# Binding an HPt domain-containing protein: replacements in a minibinder

The target is a bacterial HPt domain-containing protein.

Target sequence: MFERFGLKRKLSQDEEIKNSLKKAEKICNELIGHSLKPLDISGYNYTADEAIEELGLDDGLVHQLVEDYVIQILKSKSVFHNHIEDLKKARQENTILDYTPLRELAHKNLGVARNLRIKDAQKILDELMTKDDLEYLSVCLEVLEACAIKLKPKCAYNTMKLIEIKNSI

Starting minibinder sequence: PSSEEIDQMAMEEFLAIARGLQKAQRKELDAAEAAGEGTPERVAEIKNKYNALIKKHFRRIIFGIDDN

All structures and outcomes described here are computed predictions, and none has been measured.

## Step 1: Phe63Lys

Phe63, in the binder's second helix, rests against target Tyr69, Gln72, Lys108 and Val112, and its backbone hydrogen-bonds to Lys108. What does lysine do here?

Result: The variant is expected to bind about as well as the start, which remains the best design so far. Lys63 holds no lasting contact, while binder Ile62 picks up target Gln72. The contacts do not explain why the loss costs so little.

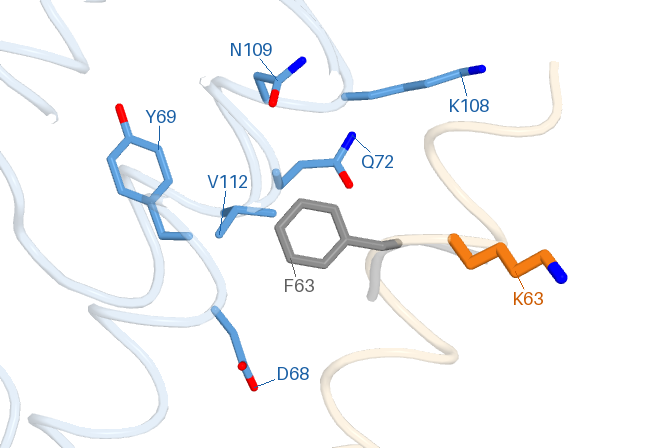
Phe63Lys near target Tyr69, Gln72, Lys108 and Val112, with the old side chain gray, the new one orange and target residues blue. In every panel, a dashed line is a polar contact in that particular model; a bond that most other predictions lack is treated as absent in the text.

## Step 2: Asn51Gln

Binder Asn51, also in the second helix, lies against target Gln64. Does a longer amide matter?

Result: Predicted binding is essentially unchanged, and the start is retained. Gln51 lies against target Leu61 instead, and the contacts gained and lost elsewhere may balance out.

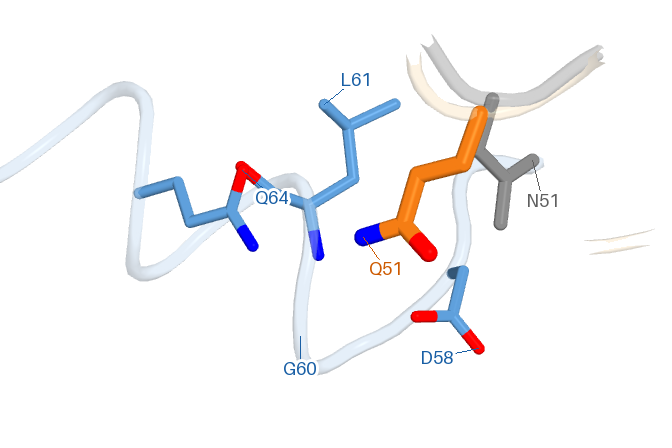
Asn51Gln near target Asp58, Leu61 and Gln64, with the old binder overlaid on the new pose.

## Step 3: Ile65Val

Ile65, in a binder loop, only grazes target Gln72. What if it loses one carbon?

Result: No real change in binding is expected, so isoleucine stays. Val65 just brushes target Lys108, suggesting that either side chain sits at the margin of the site.

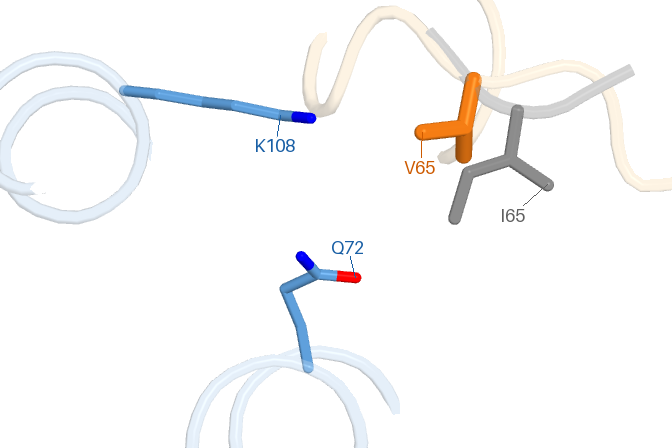
Ile65Val beside target Gln72 and Lys108.

## Step 4: Ser3Asn, Asp7Asn, Phe14Tyr and Asn51Leu

In the binder's first helix, Ser3 and Asp7 hydrogen-bond to target His107, Asp7 forms a salt bridge with target Arg114, and Phe14 touches target Leu65. Binder Asn51 meets target Gln64. How do these four replacements fare together?

Result: This variant is expected to be a weaker binder and is set aside. It cannot be placed reliably on the target. Losing the charge of Asp7 is a plausible cause, but no replacement is isolated.

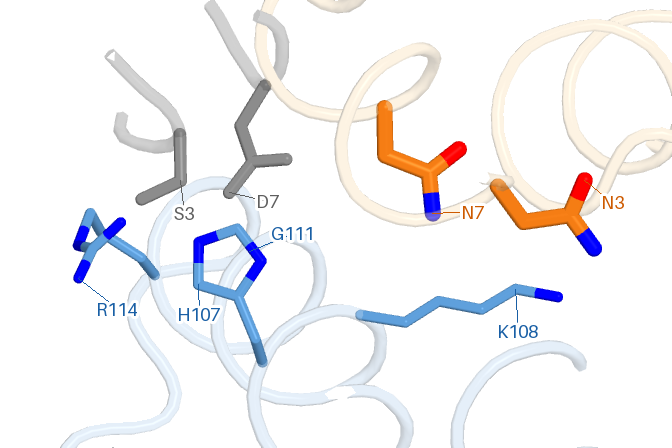
Asp7Asn and Ser3Asn near target His107 and Arg114, with the variant overlaid on the earlier design's pose.

## Step 5: Gln22His

Binder Gln22, in the first helix, skims target loop residues Gly56, Leu57 and Asp58, along with Leu61. What happens with a histidine ring here?

Result: A much stronger binder is expected, and it becomes the best design so far. His22 hydrogen-bonds to the backbone of target Gly56 and the pose shifts. Binder Glu4 and Asp7 settle against target Arg114, binder Phe14 trades target Leu65 for Leu57, and binder Arg19 releases the backbone of target Leu55. The gain may owe more to this reseating than to the new bond itself.

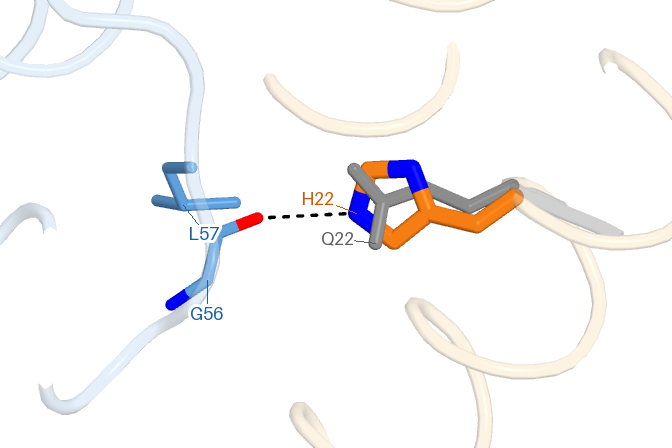
Gln22His beside target Gly56 and Leu57, with the old binder overlaid on the new pose.

## Step 6: Ser3Glu, Glu4Trp, Asn51His and Ile54Gln

In the His22 design, binder Ser3, Glu4 and Ile54 touch target His107, Arg114 and Leu61 respectively, while binder Asn51 grazes target Asp58 and Leu61. What comes of replacing all four?

Result: The combination is expected to be a weaker binder and is dropped. Glu3 touches target His107 and Met129, Trp4 and His51 keep their predecessors' partners, and Gln54 moves to target Leu57. A polar amide among leucines may be costly, though its share is unknown.

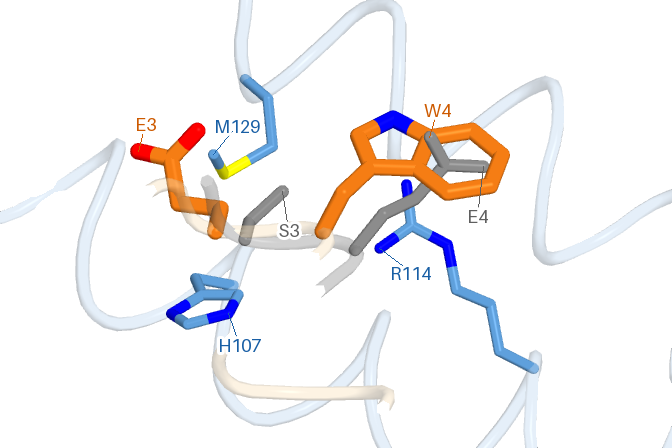
Ser3Glu and Glu4Trp with target His107, Arg114 and Met129.

## Step 7: Asp7Glu

Binder Asp7 hydrogen-bonds to target His107 and lies against Arg114 in a salt bridge. How does the same charge behave on a longer side chain?

Result: The prediction is a weaker binder, so aspartate stays. Glu7 keeps the salt bridge and touches target Gly111, but loses the His107 bond, and binder Met11 leaves target Leu55. Aspartate's shorter reach probably serves both polar partners at once.

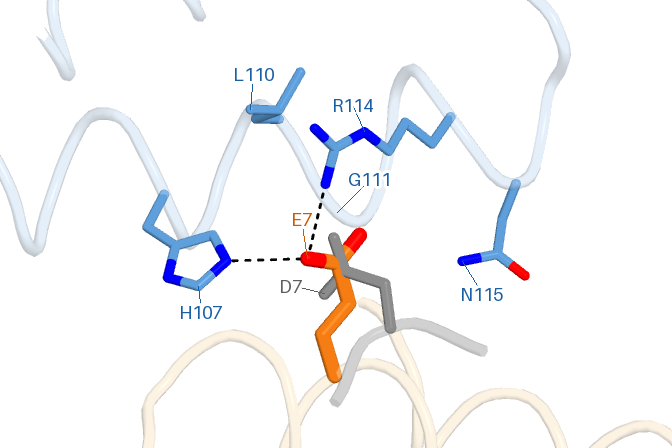
Asp7Glu among target His107, Gly111, Arg114 and Asn115.

## Step 8: Leu15Phe

Binder Leu15, in the first helix, leans on target Leu55. What does an aromatic ring make of this contact?

Result: Phenylalanine is expected to give a weaker binder and is not kept. It still touches Leu55, but binder Asp7 loses its bond to target His107, and packing against target Arg114 loosens. The bulkier ring may nudge the whole helix.

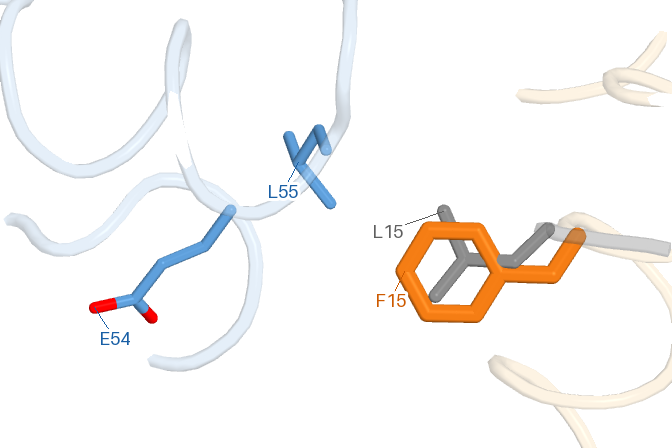
Leu15Phe next to target Glu54 and Leu55.

## Step 9: Glu4Asp, Ile6Pro, Leu15Val and Lys55Ile

Binder Glu4, Ile6 and Leu15 touch target Arg114, His107 and Leu55 respectively. Binder Lys55 lies along target Leu61 and hydrogen-bonds to Gln64. Where does this set lead?

Result: A much weaker binder is expected, with no dependable pose, and the set is discarded. Proline could disturb the first helix, and isoleucine cannot make lysine's hydrogen bond, but the effects cannot be separated.

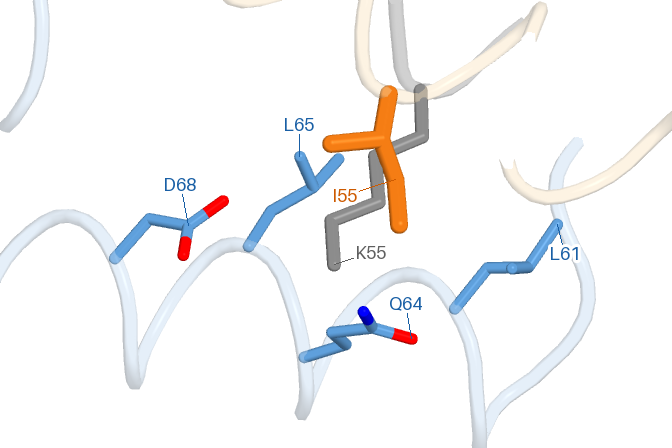
Lys55Ile with target Leu61, Gln64, Leu65 and Asp68.

## Step 10: Asn51Tyr

Binder Asn51 makes only glancing contact with target Asp58 and Leu61. What follows when a large aromatic side chain takes its place?

Result: The variant is expected to be a much weaker binder, and asparagine stays. Tyr51 hydrogen-bonds to target Asp58 and also presses on Gly60, Leu61 and Gln64. However, binder Glu4 and Asp7 lose their packing on target Arg114, and several contacts of the starting design return. The ring may push the binder back toward its earlier seating, outweighing the local gains.

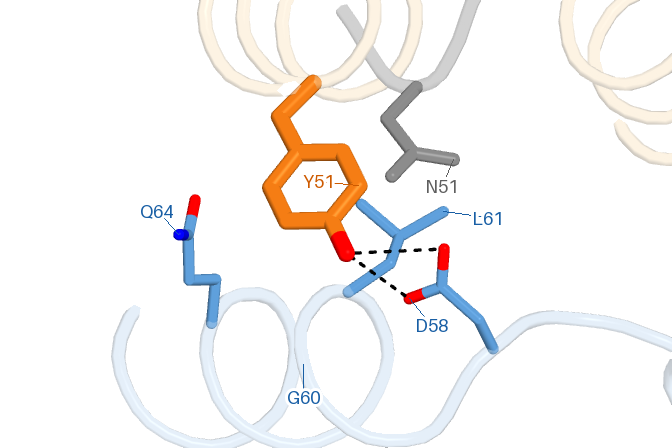
Asn51Tyr among target Asp58, Gly60, Leu61 and Gln64.

## Step 11: Phe63Leu

Binder Phe63 now nestles among target Asp68, Tyr69, Gln72 and Val112. How does a smaller hydrophobic residue compare?

Result: Leucine is expected to make a much weaker binder and is rejected. It keeps Asp68 and Val112 but misses Tyr69 and Gln72. In this pose, the broad ring appears to span a patch that leucine cannot cover.

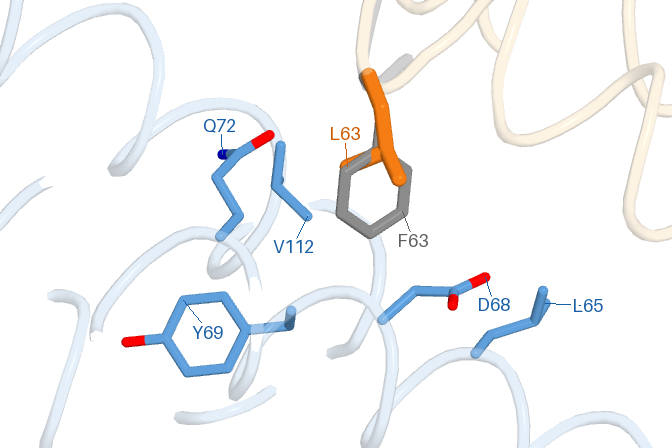
Phe63Leu with target Asp68, Tyr69, Gln72 and Val112.

## Step 12: Ile65Ser

Binder Ile65 still only brushes target Gln72. Does a small polar residue make a difference?

Result: Serine is predicted to give a weaker binder, so Ile65 remains. Ser65 has no persistent target contact, which explains little. Since valine is tolerated in the starting design, a branched hydrophobic residue may help organize this end of the binder.

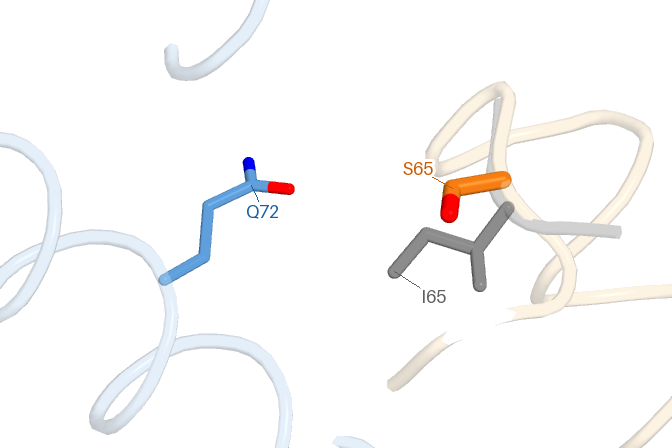
Ile65Ser near target Gln72.

## Step 13: Asn51Asp

Binder Asn51 sits at the fringe of target Asp58 and Leu61. What if it keeps its size but gains a negative charge?

Result: Binding is expected to stay about level, and the replacement is not adopted. Asp51 rests on Leu61, perhaps offsetting repulsion from nearby Asp58. Binder His22 also loses its bond to target Gly56, suggesting that this bond is dispensable.

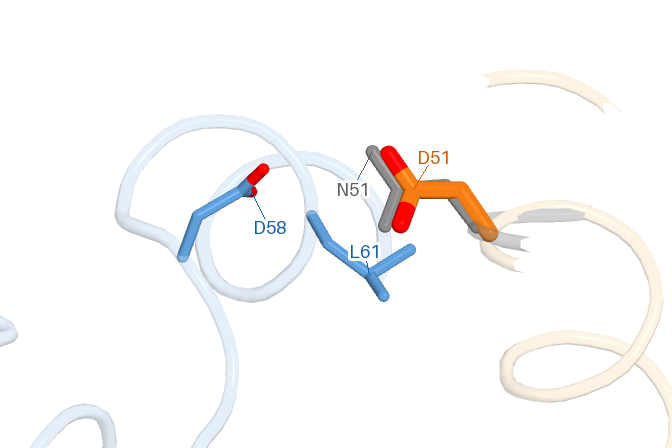
Asn51Asp beside target Asp58 and Leu61.

## Step 14: Phe63Thr

The ring of binder Phe63 covers target Asp68, Tyr69, Gln72 and Val112. How does threonine, with its hydroxyl, suit this partly polar patch?

Result: It is expected to yield a much weaker binder, and phenylalanine stays. No trustworthy pose emerges. Like leucine, threonine probably offers too little surface to stand in for the ring.

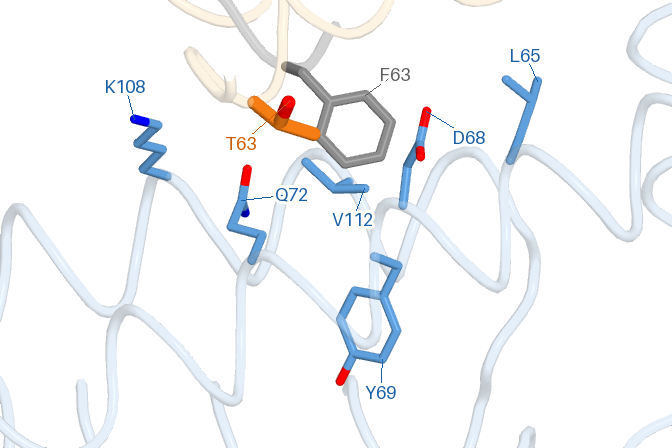
Phe63Thr with target Asp68, Tyr69, Gln72 and Val112.

## Step 15: Met11His

Binder Met11, in the first helix, touches target Leu55 and Asn115. What happens when this flexible hydrophobic chain becomes a polar ring?

Result: The variant is expected to be a much stronger binder and is now the best design so far, carrying His11 and His22. His11 gives up Leu55 but both rests on Asn115 and hydrogen-bonds to it, while binder Ile54 gains target Leu57. Giving the target's amide a polar partner is the likely benefit.

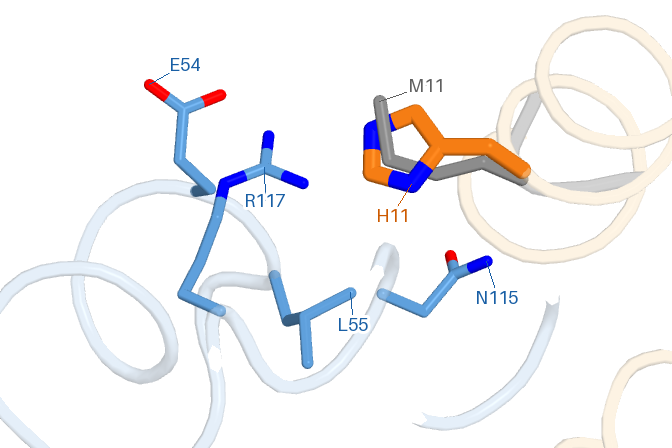
Met11His among target Glu54, Leu55, Asn115 and Arg117.

## Step 16: Phe14Tyr, Asn51His, Lys55Ala and Phe63Ile

Binder Phe14 now touches target Leu55 and Leu57, and binder Asn51 hydrogen-bonds to target Asp58. Binder Lys55 engages target Leu61 and Gln64, while binder Phe63 covers the patch around target Tyr69. How does changing all four turn out?

Result: The expectation is a much weaker binder, and none of these replacements is kept. Its placement on the target is uncertain. Losing the Phe63 ring could suffice, judging by steps 11 and 14, but the others may contribute.

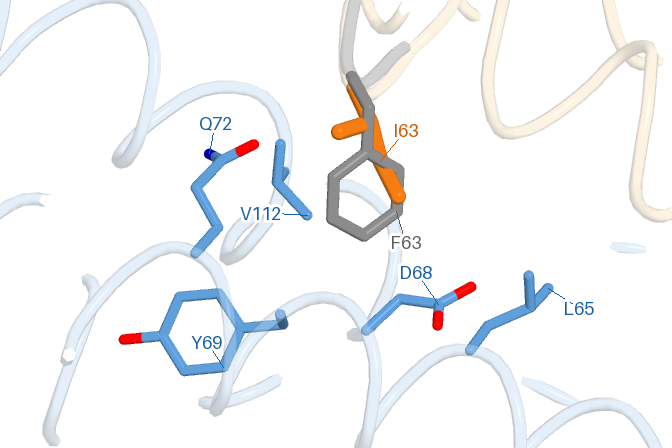
Phe63Ile with target Asp68, Tyr69, Gln72 and Val112.

## Step 17: Lys23Ala

Binder Lys23, in the first helix, has no regular partner on the target. Does helix-favoring alanine change anything?

Result: This is expected to be about as strong a binder, so the best design so far is unchanged. Ala23 does not engage the target either, which probably explains the indifference.

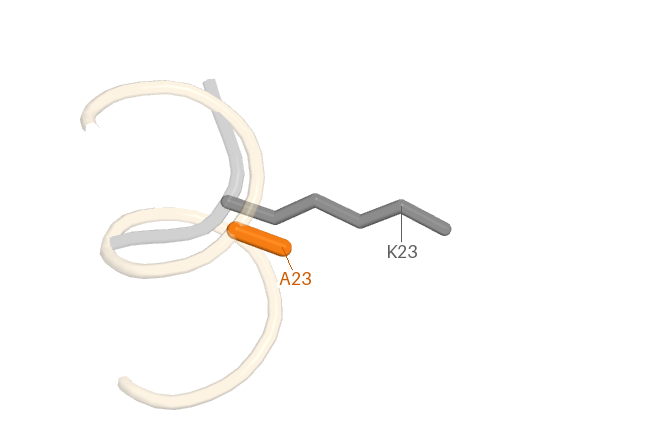
Lys23Ala, with no target residue close enough to be drawn.

## Step 18: Gly20Pro, His22Lys, Lys23Ala and Gln25Glu

Binder His22 by now only skims target Gly56 and Leu57, and binder Gly20, Lys23 and Gln25 have no lasting target contacts. What do a proline and rearranged charges do in this stretch of the first helix?

Result: Together they are expected to give a stronger binder, and all four enter the best design so far. Lys22 forms a salt bridge with target Asp58, Glu25 brings a like charge near that same aspartate, and Pro20 and Ala23 stay unengaged. The salt bridge is a plausible contributor, but only Lys23Ala is tested alone, so no single replacement earns the credit.

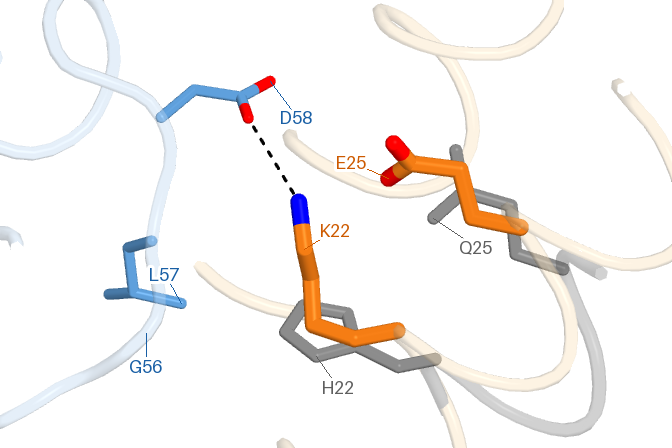
His22Lys and Gln25Glu beside target Gly56, Leu57 and Asp58.

## Step 19: Phe63Lys

Binder Phe63 still sits against target Asp68, Tyr69, Gln72 and Val112. How does the replacement from step 1 fare in the present design?

Result: This time a much weaker binder is expected, and Phe63 is retained. Lys63 hydrogen-bonds to Gln72 and touches Val112 but loses Asp68 and Tyr69, while binder Asn51 loses its bond to target Asp58. The reseated interface apparently depends on the ring in a way the start does not.

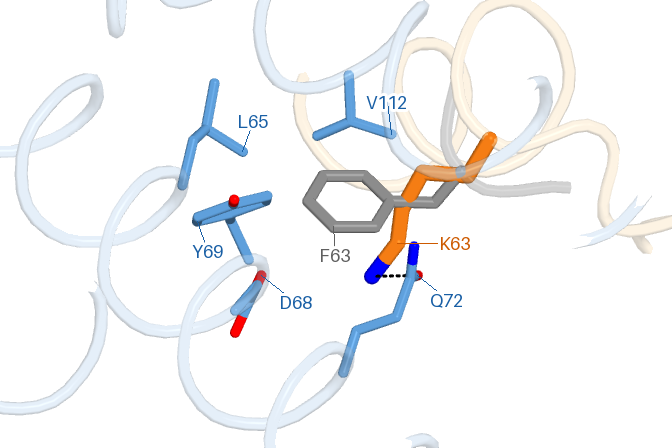
Phe63Lys with target Leu65, Asp68, Tyr69, Gln72 and Val112.

## The overall best design

The design from step 18 is the overall best and is expected to be a much stronger binder than the start. It differs from the start by Met11His, Gly20Pro, Gln22Lys (by way of histidine), Lys23Ala and Gln25Glu.

Final sequence: PSSEEIDQMAHEEFLAIARPLKAAERKELDAAEAAGEGTPERVAEIKNKYNALIKKHFRRIIFGIDDN

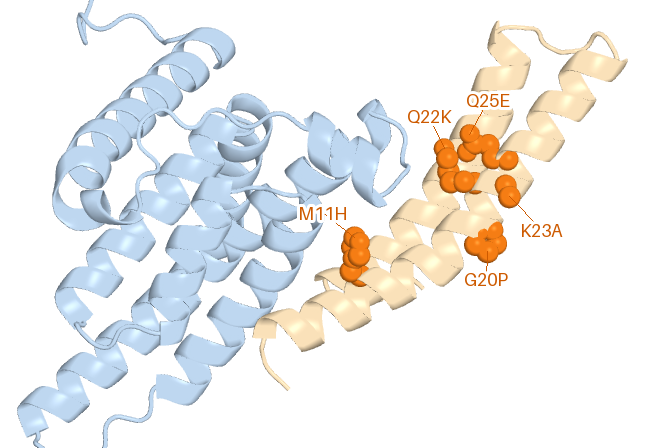
The whole final complex, with the target pale blue, the binder pale orange and side chains that differ from the start as orange spheres.

## What does this target want from a binder?

Along the binder's first helix, the predictions favor well-fitted polar partners: aspartate rather than glutamate at 7 for target His107 and Arg114, and histidine at 11 for target Asn115. At 22, facing the target loop from Gly56 to Asp58, histidine is favored over glutamine. Lysine there pairs with Asp58, though its support comes only from a combined step.

The target's leucines are met by hydrophobic side chains. Binder Phe14, Leu15, Ile54 and Phe58 together cover target Leu55, Leu57, Leu61, Leu65 and Leu116. Only position 15 is tested alone, and there leucine is favored over phenylalanine.

On the second helix, the predictions for the improved designs strongly favor phenylalanine at 63, against target Asp68, Tyr69, Gln72 and Val112. A modest polar residue suits position 51, and isoleucine or valine suits loop position 65. Binder Lys55 and Arg59 supply modelled partners for target Gln64 and Asp68, although neither is tested alone.

The predictions argue against extra bulk at binder positions 15 and 51, a longer acid at 7, serine at 65 and loss of the ring at 63. They also favor judging each replacement across the whole interface, since a local gain can come with a distant loss, and a replacement that is harmless in one design can be costly in another.